# A Helical Minibinder Against an Oligoflexus Head Decoration Protein

The starting design was a 68-residue minibinder with three helices, set against a head decoration protein from Oligoflexus, or possibly one domain of it.

Starting design: SEYFDNEQAQTILKYFEMAEEKVGIEKTLEALKYLYREMQESGEGYDKETLRNFERLIRYFEKKLEEQ

Target sequence: MSYDYQPSWRTAGEHRPAFIHRGNFPARRDSVTIEKGQKLTAGAILGRKTASGKYVLCSKTAKDGTAIADGSEKPVCILQHEIDATDADRKVLVFRTGAFLGLDLNVGSGHTISSVEEDLIPRCIFIDKGED

Structure prediction before any mutation:
Amino acid sequence: MSYDYQPSWRTAGEHRPAFIHRGNFPARRDSVTIEKGQKLTAGAILGRKTASGKYVLCSKTAKDGTAIADGSEKPVCILQHEIDATDADRKVLVFRTGAFLGLDLNVGSGHTISSVEEDLIPRCIFIDKGED
Amino acid sequence: SEYFDNEQAQTILKYFEMAEEKVGIEKTLEALKYLYREMQESGEGYDKETLRNFERLIRYFEKKLEEQ
Repeated sequence: MSYDYQPSWRTAGEHRPAFIHRGNFPARRDSVTIEKGQKLTAGAILGRKTASGKYVLCSKTAKDGTAIADGSEKPVCILQHEIDATDADRKVLVFRTGAFLGLDLNVGSGHTISSVEEDLIPRCIFIDKGED
Repeated sequence: SEYFDNEQAQTILKYFEMAEEKVGIEKTLEALKYLYREMQESGEGYDKETLRNFERLIRYFEKKLEEQ
């Protein structure tokens, strides 16, 4: 307790879930709506649909192979906790900024961690390969 | 360096130097200013030392850009 200067859930950037690589980097959180039909694990990289404002797994291609162009193909944030939104939209917490271990993150079809990494840097989301 | 004499400041500098390497100094400075603004506007109570570390980092990268 006396040596834990990192986070309560109420102090931005001080709470550190197990997959956040650097607790000293500001990990800004926000609440977003996951679109009905999504079932997502912690560390999912999300995109936002421009028309609805709802969030889904960040994917470059749809199940049928066509390119996604509704805005959600661009990575914007990282899911903090797993969520099952199969039957309804769900409000969840996401990280808008932070430093994360890449092995703990996941993306949708057509993306890789490498393909989203540079797009996340302007959002102050840094992906680390696990070295200190 | 006099700007980066604590663990938090050094960690933040490390990530923004990595950003500079990957996306260039102009985009790195934009990202740094974005995060600083978000921290100021959140109402989440970042302490003065943390905000000053970011102010110093912004000046640091501004100087690097000017010296290109």

In the binder's first helix, Tyr15 and Phe16 lay against target Phe25 and Phe126, and Val23 met target Ile121. In the second, Ala31, Tyr34 and Leu35 covered the target's Pro122–Cys124 stretch. Binder Met39 and, from the third helix, Phe54 rested on target Pro26.

All structures and binding effects here were model predictions, and experiments might show otherwise. Each candidate was made from, and compared with, the best design so far, called the parent sequence. Mutations always refer to the binder.

## The margins of the first two helices

The first candidate carried p.Gln40Arg, at a second-helix position with no persistent target contact. Our calculations indicated that it favored complex formation, and it became the parent sequence. The arginine also stayed clear of the target, so contacts did not explain the gain.

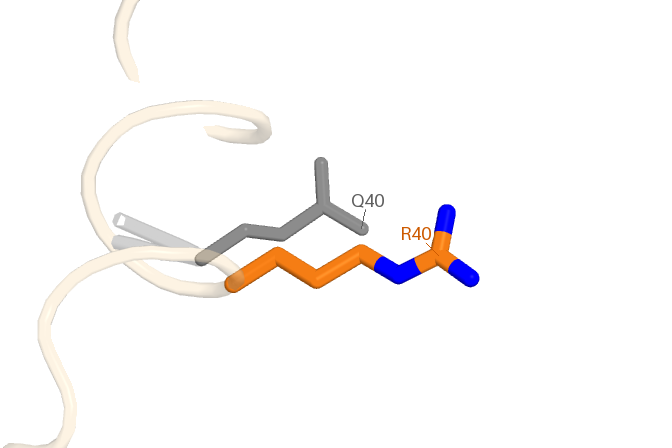
The p.Gln40Arg site, with the old side chain gray and the new one orange; target residues, blue in these close-ups, are too distant to appear. These views use one predicted model apiece and draw its polar contacts as dashes; some don't hold up in repeat predictions, and the text doesn't count them.

The mutation p.Gln8Leu replaced a first-helix glutamine that grazed target Asn24. Carrying it, the binder was predicted to bind worse than the parent sequence, which was kept. Leucine settled against target Asn24, while binder Thr11 left that residue and binder Tyr34 moved from target Arg123 to Cys124. A nonpolar group may have been a poor partner for the polar asparagine.

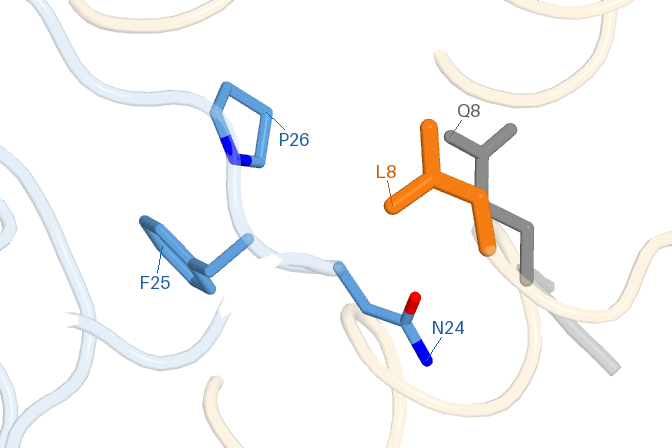
The p.Gln8Leu site near target Asn24, Phe25 and Pro26, with the old binder laid onto the new pose.

## The aromatic patch and the binder's loop

The next candidate combined p.Tyr15Trp, p.Ala31Pro, p.Glu44Asp and p.Tyr46His. Binder Tyr15 had lain against target Phe25, Ala99 and Phe126 and hydrogen-bonded to Asp128, and binder Ala31 had met target Pro122. In the binder's loop, Glu44 had formed a salt bridge with target Arg28, and Tyr46 had brushed target Pro26 and Arg28. In this variant, predicted recognition of the target was far poorer, and it was discarded. Tryptophan covered the patch without the hydrogen bond, and both loop residues lost contact. Proline still met target Pro122 but may have strained the helix.

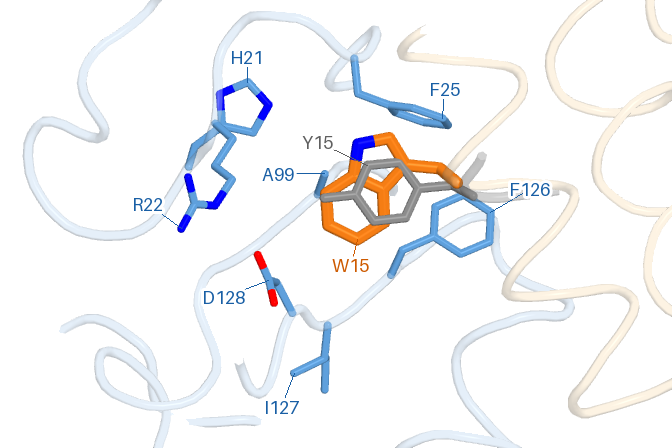
The p.Tyr15Trp site among target Phe25, Ala99, Phe126 and Asp128.

Another set comprised p.Gln8Glu, p.Met18Arg, p.Val23Leu and p.Tyr46Phe. Binder Gln8 and Tyr46 had made only glancing contacts, whereas Met18 had rested on target Phe126 and Val23 on target Ile121. The set seemed to enhance predicted affinity and became the parent sequence. Binder Arg18 formed a salt bridge with target Asp128 and a hydrogen bond to the Ile127 backbone, and binder Leu23 spanned target Ile121 and Pro122. Binder Glu8 and Phe46 remained marginal. Charge pairing and fuller nonpolar coverage were plausible causes, though no mutation could be credited individually.

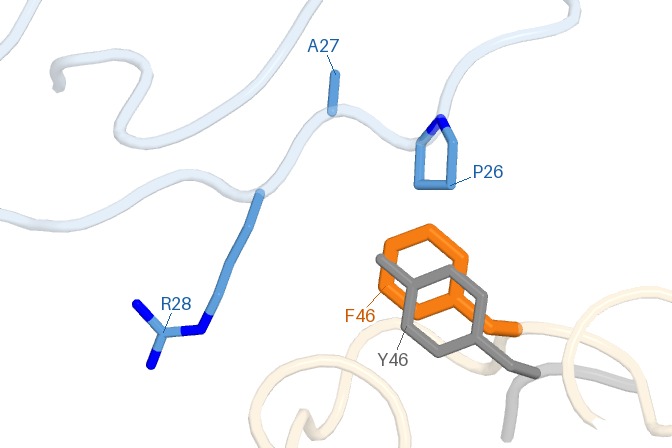
The p.Tyr46Phe site beside target Pro26, Ala27 and Arg28.

The mutations p.Tyr15Asn, p.Phe16Leu, p.Arg18Met and p.Glu41Asp came together. The first three replaced residues that had engaged target Phe25, Phe126 and Asp128 between them; binder Glu41 had no lasting contact. The set stood far below the parent sequence in the predictions and was dropped. No reliable binding arrangement emerged, perhaps because two rings and a salt bridge had been removed at once.

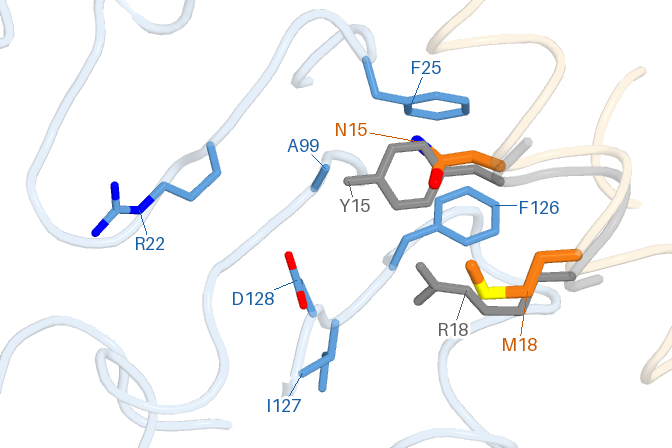
The p.Tyr15Asn and p.Arg18Met sites with target Phe25, Phe126, Ile127 and Asp128.

The mutation p.Asp47Ser altered a loop residue that did not engage the target. Given this change, the model expected essentially unaltered binding, and the parent sequence stayed. Serine likewise found no partner.

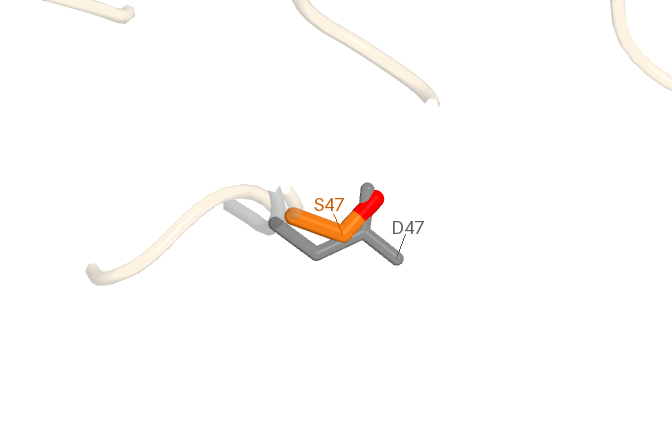
The p.Asp47Ser site, with no target residue near enough to draw.

## The surroundings of target Asp128 and Arg28

On its own, p.Tyr15Glu replaced the ring lying against target Phe25, Ala99 and Phe126 and the hydroxyl bonded to target Asp128. Our calculations indicated that it strongly disfavored complex formation, and it was not kept. Glutamate reached only target Phe25 and Phe126, and binder Arg18 traded target Asp128 for Glu117. A carboxylate probably suited neither the nonpolar patch nor the neighboring aspartate.

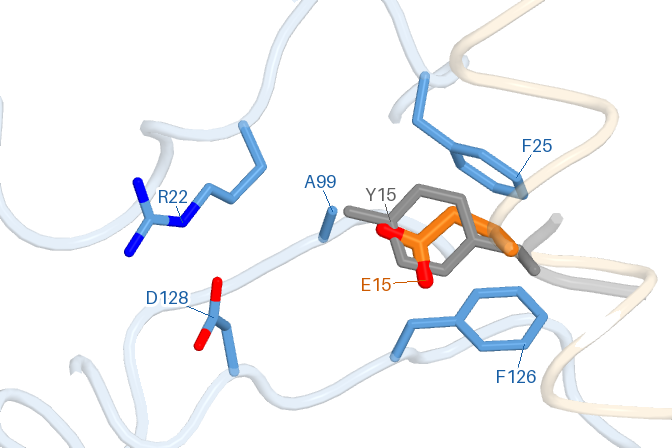
The p.Tyr15Glu site with target Phe25, Ala99, Phe126 and Asp128.

The mutation p.Glu38Thr changed a second-helix residue that had lain against target Arg28 and formed a salt bridge with it. With threonine there, the binder was expected to bind much like the parent sequence, which remained in place. Threonine kept the contact without the charge pair, suggesting that this salt bridge contributed little.

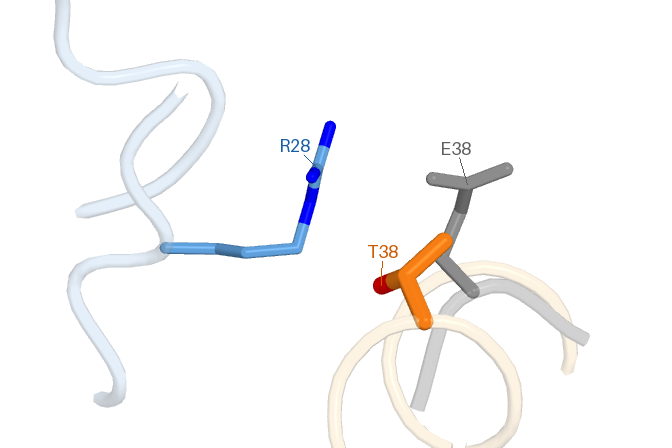
The p.Glu38Thr site beside target Arg28.

## The first helix and its neighbors

One candidate joined p.Glu7Ala, p.Tyr15Leu, p.Phe16Leu and p.Leu23Phe. Binder Glu7 had skimmed target Asn24, the two rings had shared target Phe25 and Phe126, and binder Leu23 had covered target Ile121 and Pro122. Modelled recognition was far poorer in this variant, which was set aside. The binder shifted, with its Leu15 touching only target Asp128 and its Phe23 reaching target Glu117, Glu118 and Ile121. Nonpolar character alone apparently did not preserve the fit.

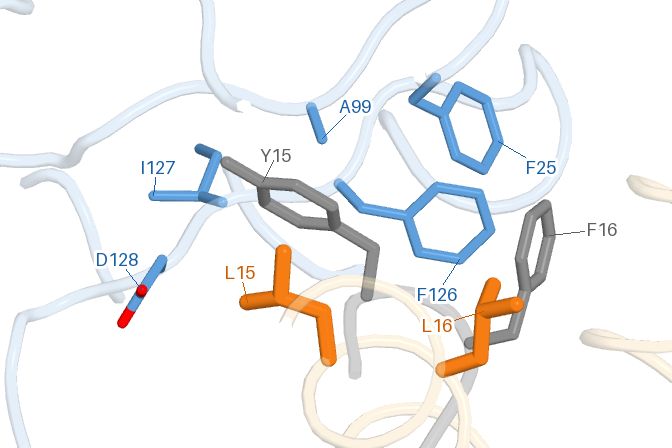
The p.Tyr15Leu and p.Phe16Leu sites near target Phe25, Phe126 and Asp128, with the old binder laid onto the new pose.

Next came p.Glu8Leu, p.Thr11Ser, p.Tyr15Ser and p.Tyr34Trp. Binder Glu8 and Thr11 had bordered target Asn24, Tyr15 had filled the aromatic patch, and Tyr34 had met target Arg123. The combination seemed to diminish computed affinity and was not adopted. The binder again moved: its Ser15 retained only target Phe126, and its Trp34 lay on target Thr97 and Cys124. Serine was probably too small to replace the ring, although the other mutations may have contributed.

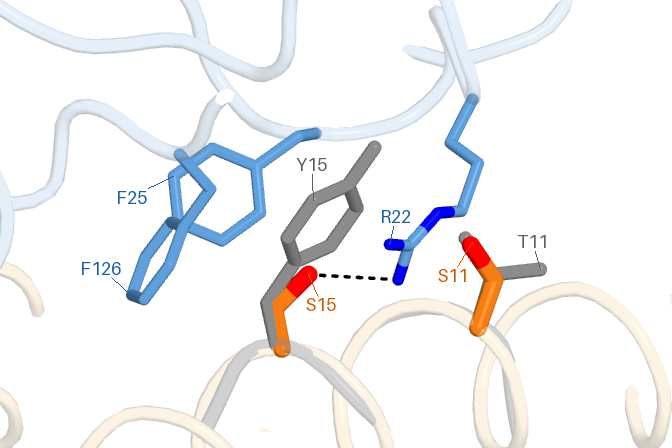
The p.Tyr15Ser and p.Thr11Ser sites near target Arg22, Phe25 and Phe126, with the old binder laid onto the new pose.

A further candidate held p.Glu7Ala, p.Tyr15Phe, p.Tyr34Phe and p.Phe54Trp. The replaced residues had touched, respectively, target Asn24 (lightly), the aromatic patch with Asp128, Arg123 and Pro26. Its predicted standing was below that of the parent sequence, which was retained. Binder Phe15 covered the same surface as tyrosine but could not hydrogen-bond to target Asp128, and binder Arg18 lost its salt bridge there. Binder Phe34 made only faint contact, while Trp54 gained target Phe25. The pattern suggested, without isolating it, a role for the binder's Tyr15 hydroxyl.

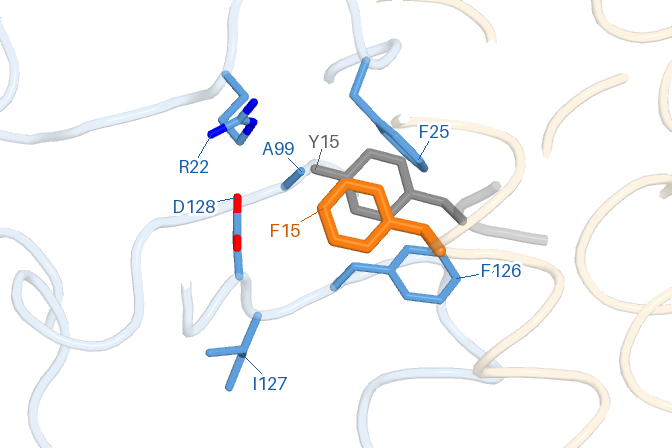
The p.Tyr15Phe site with target Phe25, Ala99, Phe126 and Asp128.

## The faces along target Pro26 and Ile121

The pair p.Glu7Ile and p.Phe54Met replaced a slight contact with target Asn24 and a ring resting on target Pro26. Given both, the model expected about the same binding, so the parent sequence was unchanged. Neither new side chain held on to the target, implying that the old contacts were dispensable.

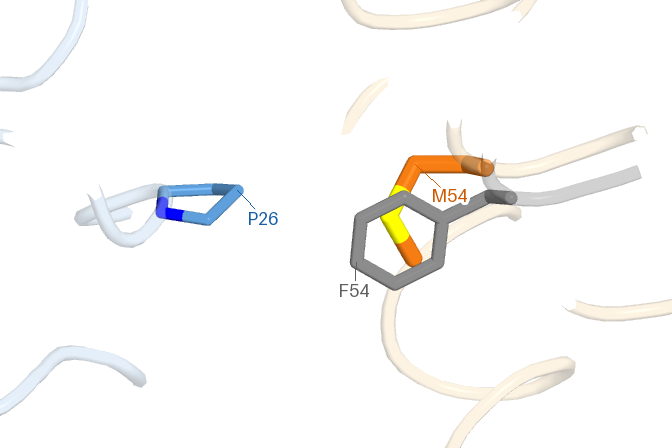
The p.Phe54Met site near target Pro26.

The following candidate carried p.Ile12Met, p.Leu23Ala, p.Leu35Arg and p.Phe46Tyr. Binder Ile12 had touched target Phe25, Leu23 had covered target Ile121 and Pro122, and Phe46 had grazed target Pro26 and Ala27. Binder Leu35 had nestled among target Phe25, Pro26, Thr97 and Cys124. Our calculations indicated that the set greatly disfavored complex formation, and it was rejected. The binder was displaced, and its Ala23 scarcely reached the target. Binder Arg35 hydrogen-bonded to the backbone of target Arg96 and Arg123 but lay near the positive charge of the latter. Repulsion and lost nonpolar packing may have outweighed the new bonds.

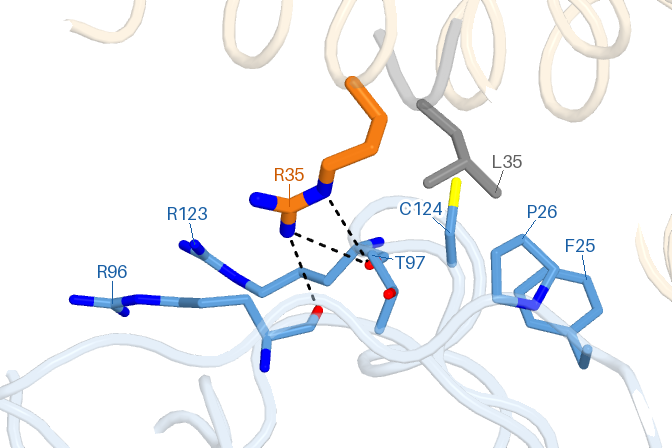
The p.Leu35Arg site among target Phe25, Pro26, Arg96, Thr97, Arg123 and Cys124.

Another combined p.Asn6Asp, p.Tyr15Glu, p.Thr28Ala and p.Met39Leu. Binder Asn6 and Thr28 had no steady partners, Tyr15 had occupied the aromatic patch, and Met39 had met target Pro26. So modified, the binder was predicted to bind far worse than the parent sequence and was discarded. Binder Leu39 kept target Pro26, but Glu15 again lost target Ala99 and Asp128. Since p.Tyr15Glu alone had caused a large predicted loss, it was probably sufficient here.

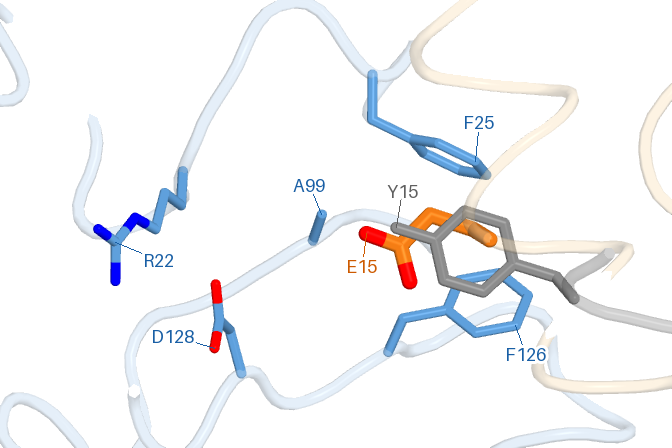
The p.Tyr15Glu site in this combination, with target Phe25, Ala99, Phe126 and Asp128.

The mutations p.Leu23Ala and p.Phe46Met replaced the leucine on target Ile121 and Pro122 and the ring skirting target Pro26 and Ala27. This variant's computed recognition of the target was far poorer, and it was not retained. The binder shifted, with alanine hardly reaching target Ile121 and methionine making no lasting contact. Losing the leucine's closer packing was the likelier cause, but the two changes were not separated.

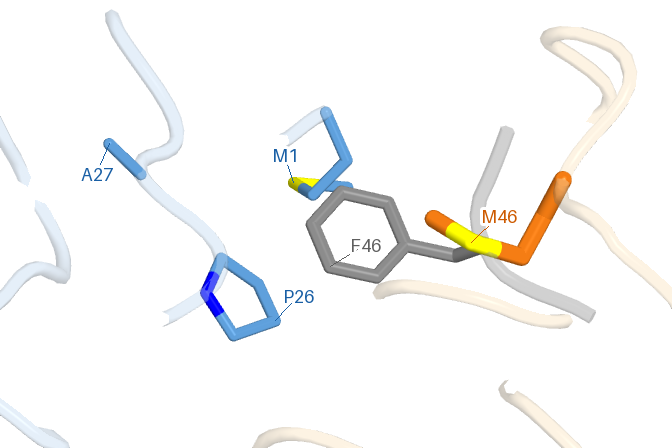
The p.Phe46Met site near target Met1, Pro26 and Ala27.

## The rim of the interface

The mutation p.Glu8Ser changed a residue that had only brushed target Asn24. It seemed to leave predicted affinity intact, and the parent sequence stood. Serine made the same light contact, suggesting that the charge was unnecessary.

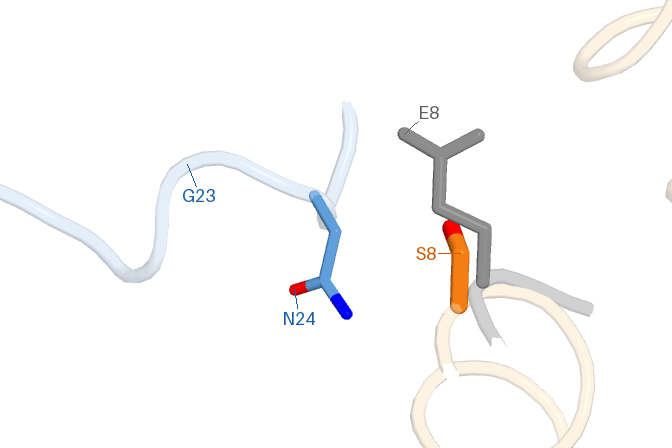
The p.Glu8Ser site near target Gly23 and Asn24.

The mutation p.Leu23Ile reshaped the side chain lying on target Ile121 and Pro122. In the predictions it roughly matched the parent sequence, which was kept. Isoleucine preserved both contacts and added target Glu118, so similar nonpolar bulk appeared to serve equally well.

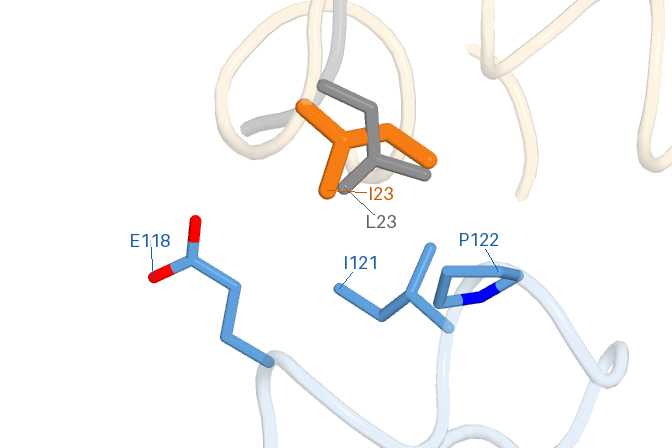
The p.Leu23Ile site with target Glu118, Ile121 and Pro122.

The pair p.Leu32Ala and p.Asp47Ser altered second-helix and loop residues that had no stable target contacts. Given these mutations, the model expected improved binding, and both were adopted. Neither new residue engaged the target, but binder Leu35 gained contact with target Arg28, and binder Glu44 formed a salt bridge with it. Because p.Asp47Ser alone had been neutral, p.Leu32Ala was implicated, alone or in combination, perhaps through a resettling of the binder's helices.

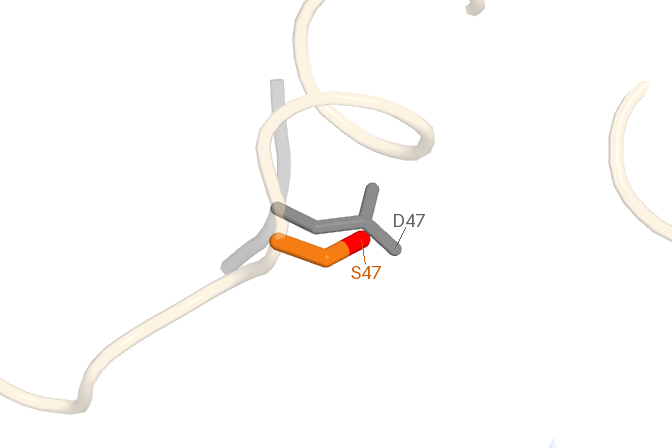
The p.Asp47Ser site in this pair, with no target residue close enough to show.

## The interface as a whole

That candidate was the best overall, with a confidently modelled interface and far better predicted binding than the start. It carried p.Gln8Glu, p.Met18Arg, p.Val23Leu, p.Leu32Ala, p.Gln40Arg, p.Tyr46Phe and p.Asp47Ser.

Final design: SEYFDNEEAQTILKYFERAEEKLGIEKTLEAAKYLYREMRESGEGFSKETLRNFERLIRYFEKKLEEQ

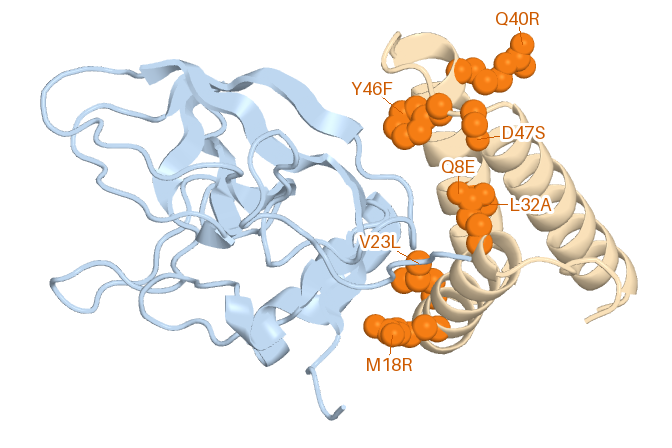
The whole final complex, with the target pale blue, the binder pale orange and side chains that differ from the start shown as orange spheres.

The predictions favored tyrosine at binder position 15, with its ring on target Phe25, Ala99 and Phe126 and its hydroxyl at Asp128. Every candidate that replaced it fared worse, although only glutamate was tested alone. They also favored leucine or isoleucine at binder position 23, over target Ile121 and Pro122. With evidence only from combined mutations, they supported binder Phe16 against target Phe25, binder Arg18 beside target Asp128, and binder Leu35 among target Phe25, Pro26, Thr97 and Cys124.

Binder positions 7, 38, 47 and 54 tolerated the changes that tested them most directly, and position 8 suited polar residues better than leucine. Above all, the predictions argued against an acid at binder position 15 and, less directly, against alanine at 23 or a positive charge at 35 near target Arg123.